Side-chain edits in a minibinder designed against a MerR-family regulator

The target was a MerR-family transcriptional regulator from Paenibacillaceae, possibly a single domain of the full protein. Its binding site was a helical surface on which leucines and other nonpolar residues lay among charged and polar ones.

Target sequence: MKERYTVEEVCERFSVTARTLHYYEEIGLLSGVPRTEGGHRFYDDKIMQQLEQIVRMKEVLGISLQEIKVIMALEGRLGEIRSAYSQETEAEEKRKFLDQGEVELQFFLDRIDERLNKLQELRAGFQQRMDRVKQLKSASEQ

Starting binder, 64 residues: SERERERQRLAEEYLIEAQKAIFRLFAILKYPSDKSKEEIRRAARQAIEESTYYYKKFKEVKAQ

Predicted structure:
């Protein structure tokens, strides 16, 4: 079982550059990268799991790094709430955790609605351009 | 009243189902799969749609 990975090993495994890894740290997408006493980065299993998630979301969903960061943070918070809910035995405390989960769920769904609205605005603008082309074509044929 | 308590229980059940759907989305995004990118995207969309549906039902029942 290997507990430490070099930058070179990570870059080969995930098909990324060292510059990309440093950028992920800079923007807060990759967090908790440990350092040696000499200040050099090393990568442990925790970091490798974060990278695997980032790469999968990027490849599969084709979403921005900022959106990946939002999703990973939400997953962490909602997971903690779910764990607390399942461990709690008092009904009033379980209800409080359920309410906390509602807040996180509402936040996530609001962000999806925001993206859908922006896409609808783009589509509407493109449709107006298409309608103009059709009008110009109809006028030239008359 | 008993109707009020039933409405509260129903609302809570809808909220739990909405959250279960979101955890299914997280599992789809987190764990490796042999499925194609399009299959994964479809499953993710379905999970989001299910969460949206149950959250909408939750809000409808709570507003009564």
């Amino acid at each position: 079982m290997k507990e430490r990975y070099t930058v070179e090993e990570v870059c080969e495994r995930f098909s990324v550059t060292a510059r990309t890894l440093h950028y992920y740290e800079e923007i807060g997408l990759l967090s908790g990268v440990p350092r040696t006493e000499g200040g050099h980065r090393f990568y442990d299993d925790k970091i490798m799991q974060q990278l695997e998630q980032i790469v999968r979301m990027k490849e599969v969903l084709g979403i921005s790094l900022q959106e990946i960061k939002v999703i990973m943070a939400l997953e962490g918070r909602l997971g903690e709430i779910r764990s607390a809910y399942s461990q709690e035995t008092e009904a009033e405390e379980k209800r409080k955790f359920l309410d906390q989960g509602e807040v996180e769920l509402q936040f996530f769904l609001d962000r999806i609605d925001e993206r859908l609205n922006k896409l609808q605005e783009l589509r509407a603008g493109f449709q107006q351009r298409m309608d103009r082309v059709k009008q110009l074509k109809s006028a030239s044929e008359q | 009243s008993e109707r009020e308590r039933e409405r509260q229980r129903l609302a809570e059940e809808y909220l739990i189902e909405a959250q279960k759907a979101i955890f299914r989305l997280f599992a789809i995004l987190k764990y490796p799969s042999d499925k194609s990118k399009e299959e994964i995207r479809r499953a993710a969309r379905q999970a989001i749609e299910e969460s949206t549906y149950y959250y909408k039902k939750f809000k409808e029942v709570k507003a009564q």

The binder met the site with two helices. All structures and binding outcomes described here were computed, and none was measured. Each step was made on, and compared with, the working design, meaning the best variant up to that point.

Step 1 applied F26N+K37R to the starting design. Binder F26, in the first helix, had rested against target L74, E75 and L78, while binder K37, in the second, only grazed target E59. The pair was predicted to be severely damaging. No reliable bound arrangement emerged, and this step alone could not apportion the loss between the two edits.

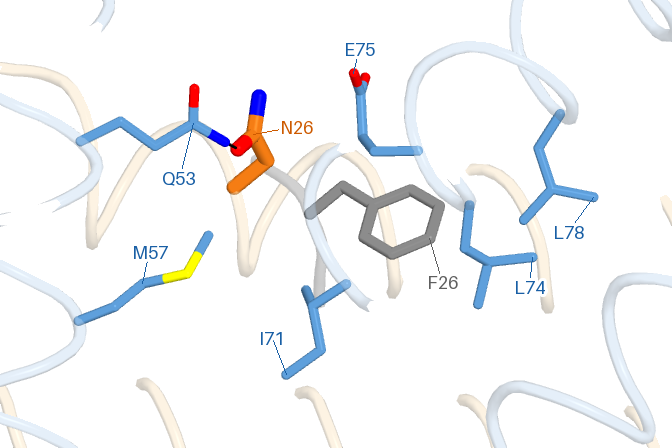
F26N beside target L74, E75 and L78, with the old side chain in gray, the new one in orange and target residues in blue. In every panel, a dashed line is a polar contact in that particular model; the description keeps to bonds found in a majority of the models.

Step 2 made F26N by itself, again removing the ring that lay against target L74, E75 and L78. This too was predicted to be severely damaging, and the binder could not be placed with confidence. F26N was therefore sufficient to account for the previous result. Asparagine is short and polar, and probably could not cover the two leucines as a phenyl ring did.

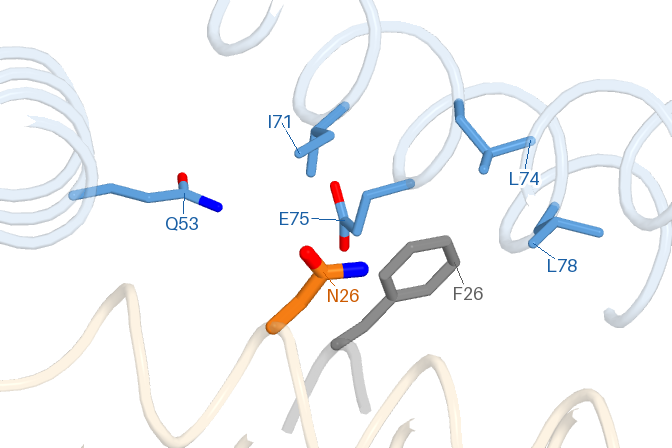
F26N with target Q53, I71, L74, E75 and L78.

Step 3 introduced E12L in the first helix, where the glutamate had formed a salt bridge with target R95 and touched target L98. The edit was predicted to be highly damaging, leaving no dependable model of the complex. Leucine could in principle still meet L98 but cannot pair with arginine, which suggested that the charge mattered here.

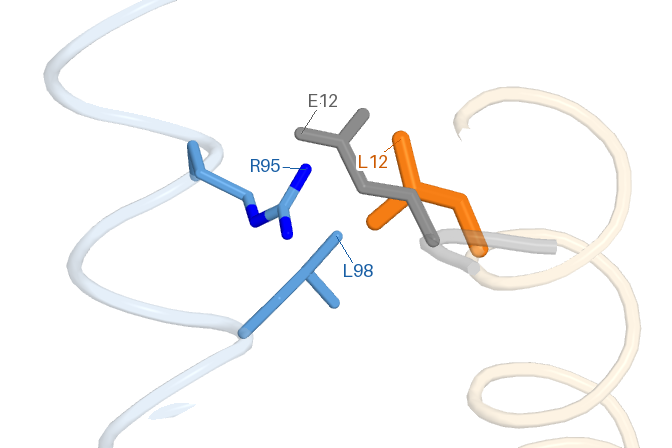
E12L with target R95 and L98.

In step 4, F26K replaced the ring that contacted target L74, E75 and L78. The prediction was again one of severe damage, with no trustworthy placement of the binder. Although a lysine might have paired with target E75, that possibility apparently did not make up for the loss of a broad nonpolar face.

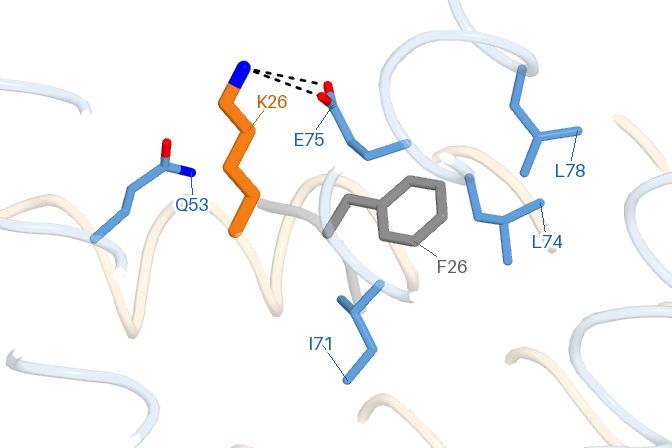
F26K with target Q53, I71, L74, E75 and L78.

Step 5, L15V, shortened a first-helix residue that sat against target L98 and E102. It was predicted to be damaging. The valine only brushed target L98 and L105, and three other contacts disappeared: the salt bridge from binder E12 to target R95, and the packing of binder Q19 on target G101 and of binder Y55 on target E102. The longer reach of leucine may have helped to seat this part of the binder.

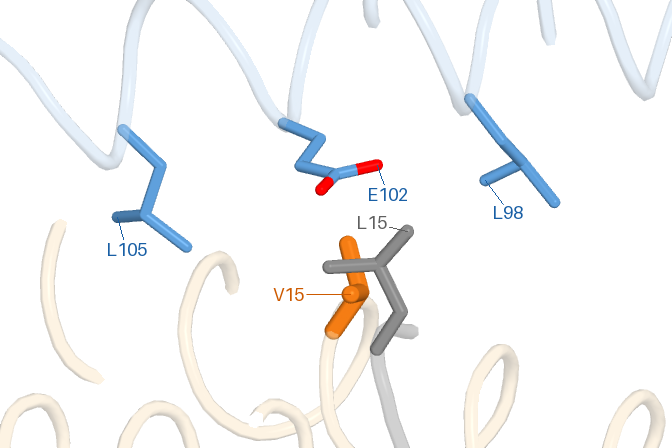
L15V with target L98, E102 and L105.

Step 6, F23Y, added a hydroxyl to a first-helix ring lying across target L78, G79 and R82. The edit was predicted to be tolerated, without a clear gain, so the starting sequence remained the working design. Tyrosine kept the contacts with L78 and R82 but not G79. Binder Q19 gained a hydrogen bond to the backbone of target L98, while binder F26 lost touch with target L74. The retained ring probably did most of the same work.

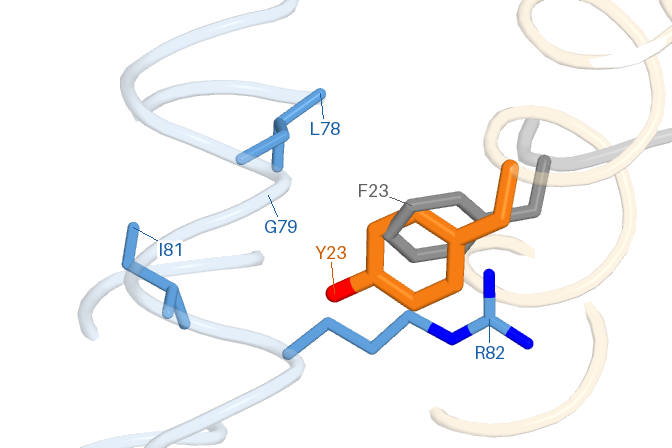
F23Y with target L78, G79, I81 and R82.

Step 7 placed S51I in the second helix, where the serine had scarcely reached target L105 and L109. This was predicted to be advantageous, and it entered the working design. The isoleucine packed against target L109. Binder Q19 also gained contact with target L105 and binder I22 with target L78, although binder F26 lost its contact with target L74. A larger nonpolar side chain likely filled space that serine had left open beside the leucines.

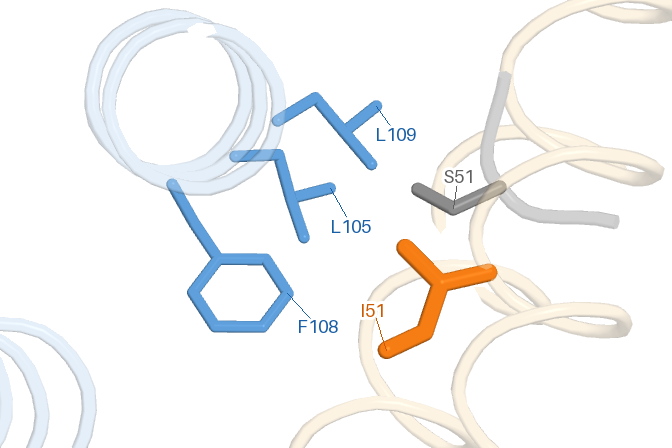
S51I with target L105, F108 and L109.

Step 8 combined K30A+I40V. In the working design, binder K30 in the first helix lay against target Q49 and Q53 and formed a salt bridge with target E75, while binder I40 in the second made glancing contact with target R56 and V60. Together the edits were predicted to be severely damaging, and no confident complex resulted. Loss of the salt bridge was a plausible cause, but neither edit was examined alone.

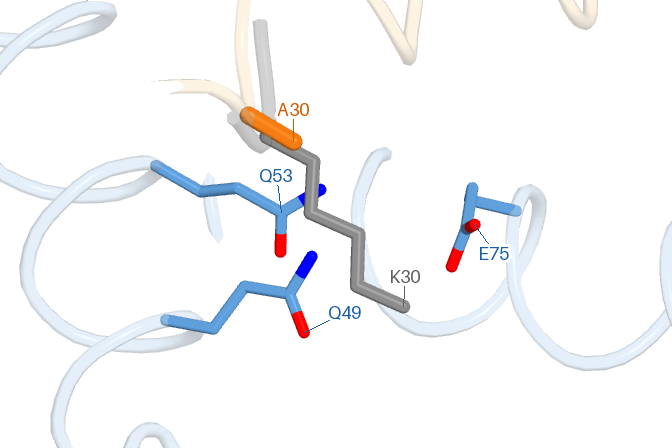
K30A with target Q49, Q53 and E75.

Step 9 made F26H, at a point when the phenylalanine contacted target E75 and L78. Histidine was predicted to be highly damaging, and the binder's position became uncertain. A smaller, more polar ring thus fared like asparagine and lysine. All three results were consistent with a need for a large hydrophobic side chain here.

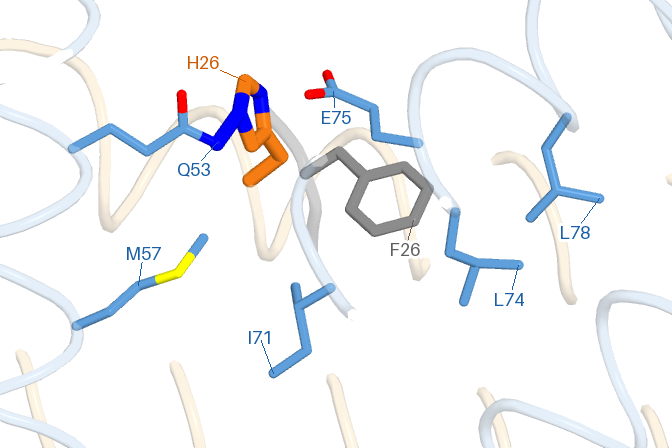
F26H with target residues including L74, E75 and L78.

Step 10 introduced Q19M in the first helix, where the glutamine touched target L105. The edit was predicted to be advantageous and was carried forward alongside S51I. Methionine retained the L105 contact and also reached target L78 and G101. Similar to glutamine in length but nonpolar, it probably suited the space between these leucines better than an amide did.

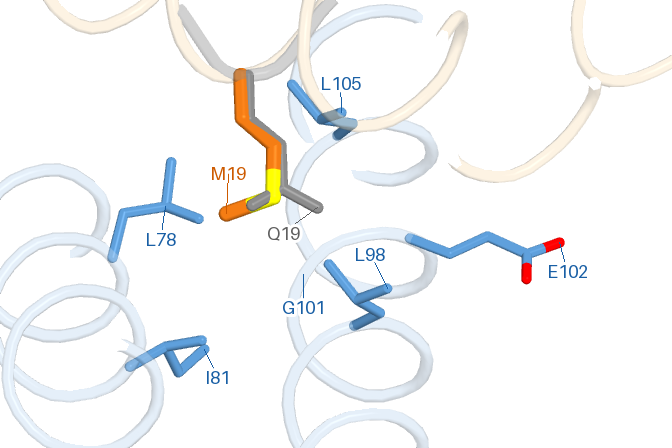
Q19M with target residues including L78, G101 and L105.

Step 11 changed the loop between the binder helices with Y31E+S36G. Binder Y31 had made a backbone hydrogen bond to target R56, and binder S36 had no persistent target contact. The pair was predicted to be tolerated, with little net effect, and was not retained. E31 made the same hydrogen bond, presumably because a main-chain interaction needs no particular side chain, and G36 likewise formed no lasting contact.

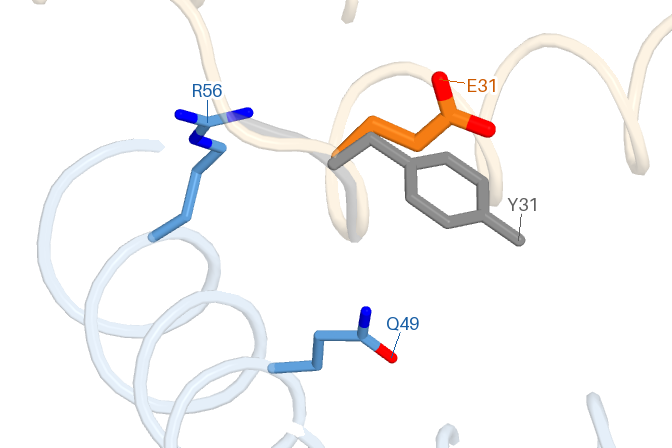
Y31E with target Q49 and R56.

In step 12, M19E put a charge in place of the methionine that spanned target L78, G101 and L105. The substitution was predicted to be damaging, so methionine stayed. Glutamate touched only L105, and binder I51 lost a contact it had by then with target F108. Together with the glutamine comparison, this pointed to a preference for a nonpolar residue at binder position 19.

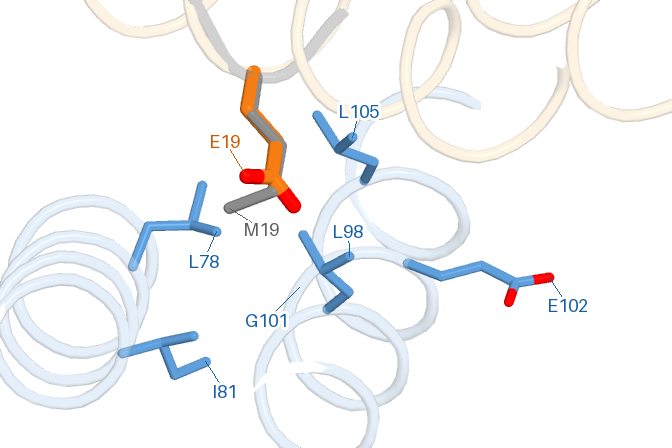
M19E with target residues including L78, G101 and L105.

Step 13 made R41M in the second helix, where the arginine then donated a hydrogen bond to the backbone of target E59. Predicted to be roughly neutral, the edit was not adopted. Methionine lay against target E59 and V60, and new contacts joined binder Y31 to target Q49 and binder A44 to target V60. Binder K30 no longer met target Q53, nor binder I51 target F108. The gains and losses may have offset one another.

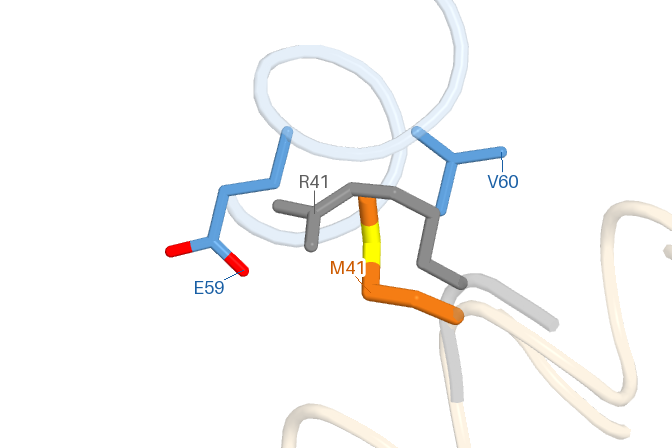
R41M with target E59 and V60.

Step 14, Y55F, removed the hydroxyl from a second-helix tyrosine that covered target E102, L105, Q106 and L109 and hydrogen-bonded to Q106. It was predicted to be tolerated, and the working design was left unchanged. Phenylalanine kept the packing, although the hydrogen bond was lost, as was a salt bridge between binder K59 and target E102. The ring therefore appeared to matter more than its hydroxyl.

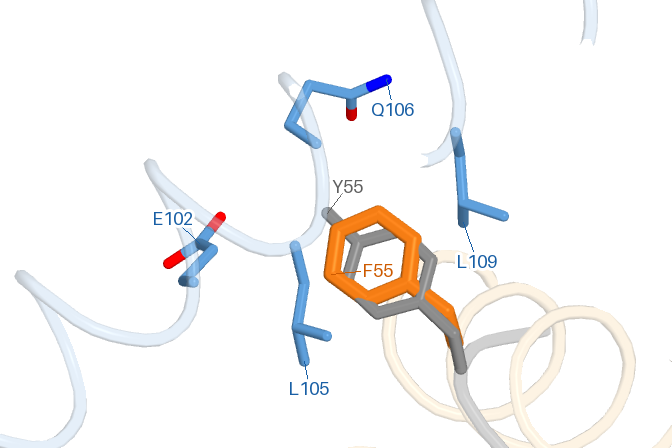
Y55F with target E102, L105, Q106 and L109.

Step 15 applied Y31Q to the loop residue whose backbone bonded to target R56. Predicted binding was essentially unchanged, and the edit was not kept. Glutamine preserved the bond just as glutamate had, supporting the inference that this position contributed mainly through its backbone.

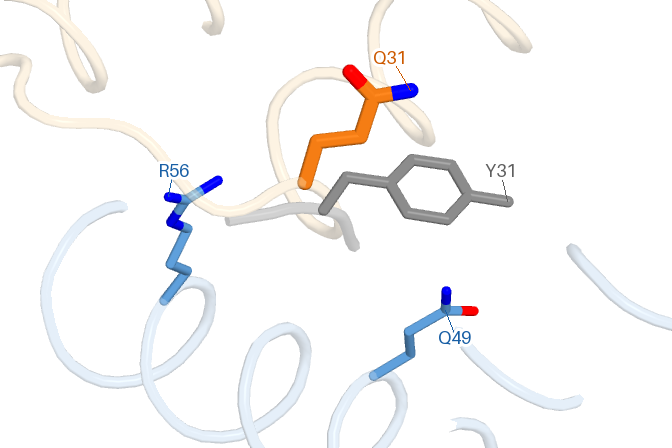
Y31Q with target Q49 and R56.

Step 16 combined L25F+Y55F. Binder L25 in the first helix had rested on target F108, and binder Y55 had contacted target E102, L105, Q106 and L109, with a hydrogen bond to Q106. The combination was predicted to be advantageous, and both edits were kept. Each new phenylalanine retained its predecessor's packing partners. Binder L29 gained a backbone hydrogen bond to target R56, and binder K30 and Y31 reached target Q49, while binder R41 lost its bond to the backbone of target E59. Since Y55F alone had been neutral, the gain may have come from the larger ring at position 25 meeting target F108. L25F was not examined alone, however, so a joint effect remained possible.

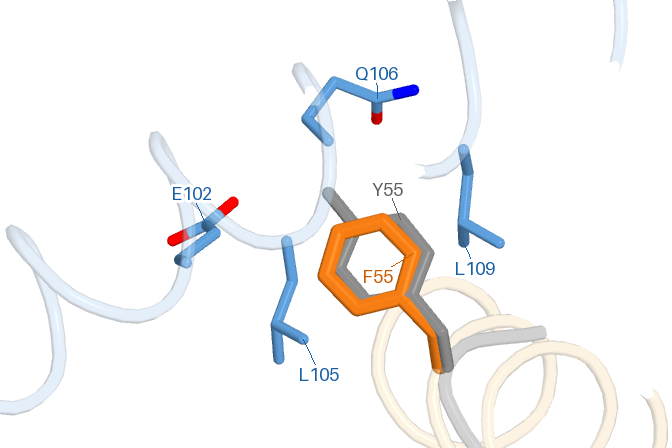
Y55F, one of the paired edits, with target E102, L105, Q106 and L109.

The best design overall carried Q19M+L25F+S51I+Y55F. Its interface was modelled with confidence, and its predicted binding was far better than that of the starting design.

Final sequence: SERERERQRLAEEYLIEAMKAIFRFFAILKYPSDKSKEEIRRAARQAIEEITYYFKKFKEVKAQ

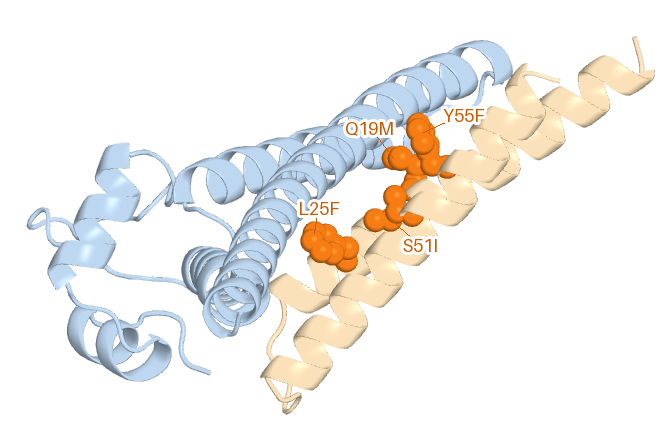
The whole final complex, with the target in pale blue, the binder in pale orange and side chains that differ from the start as orange spheres.

Overall, the predictions favored a binder that covered the target's L74, L78, L98, L105, F108 and L109 with sizeable nonpolar side chains. On the binder's first helix, this meant phenylalanine at 26, methionine at 19, leucine at 15 and either phenylalanine or tyrosine at 23. On the second, it meant isoleucine at 51 and an aromatic ring at 55, where phenylalanine was advantageous in combination with phenylalanine at 25. Around this core, the favored designs kept salt bridges from binder E12 to target R95 and from binder K30 to target E75, although the evidence for K30 came only from a paired edit. Binder positions 31, 36 and 41 accepted the replacements tried. The predictions argued against polar or charged residues at 26, glutamate at 19, shortening 15 to valine, replacing the acid at 12 with leucine, and the combination K30A+I40V.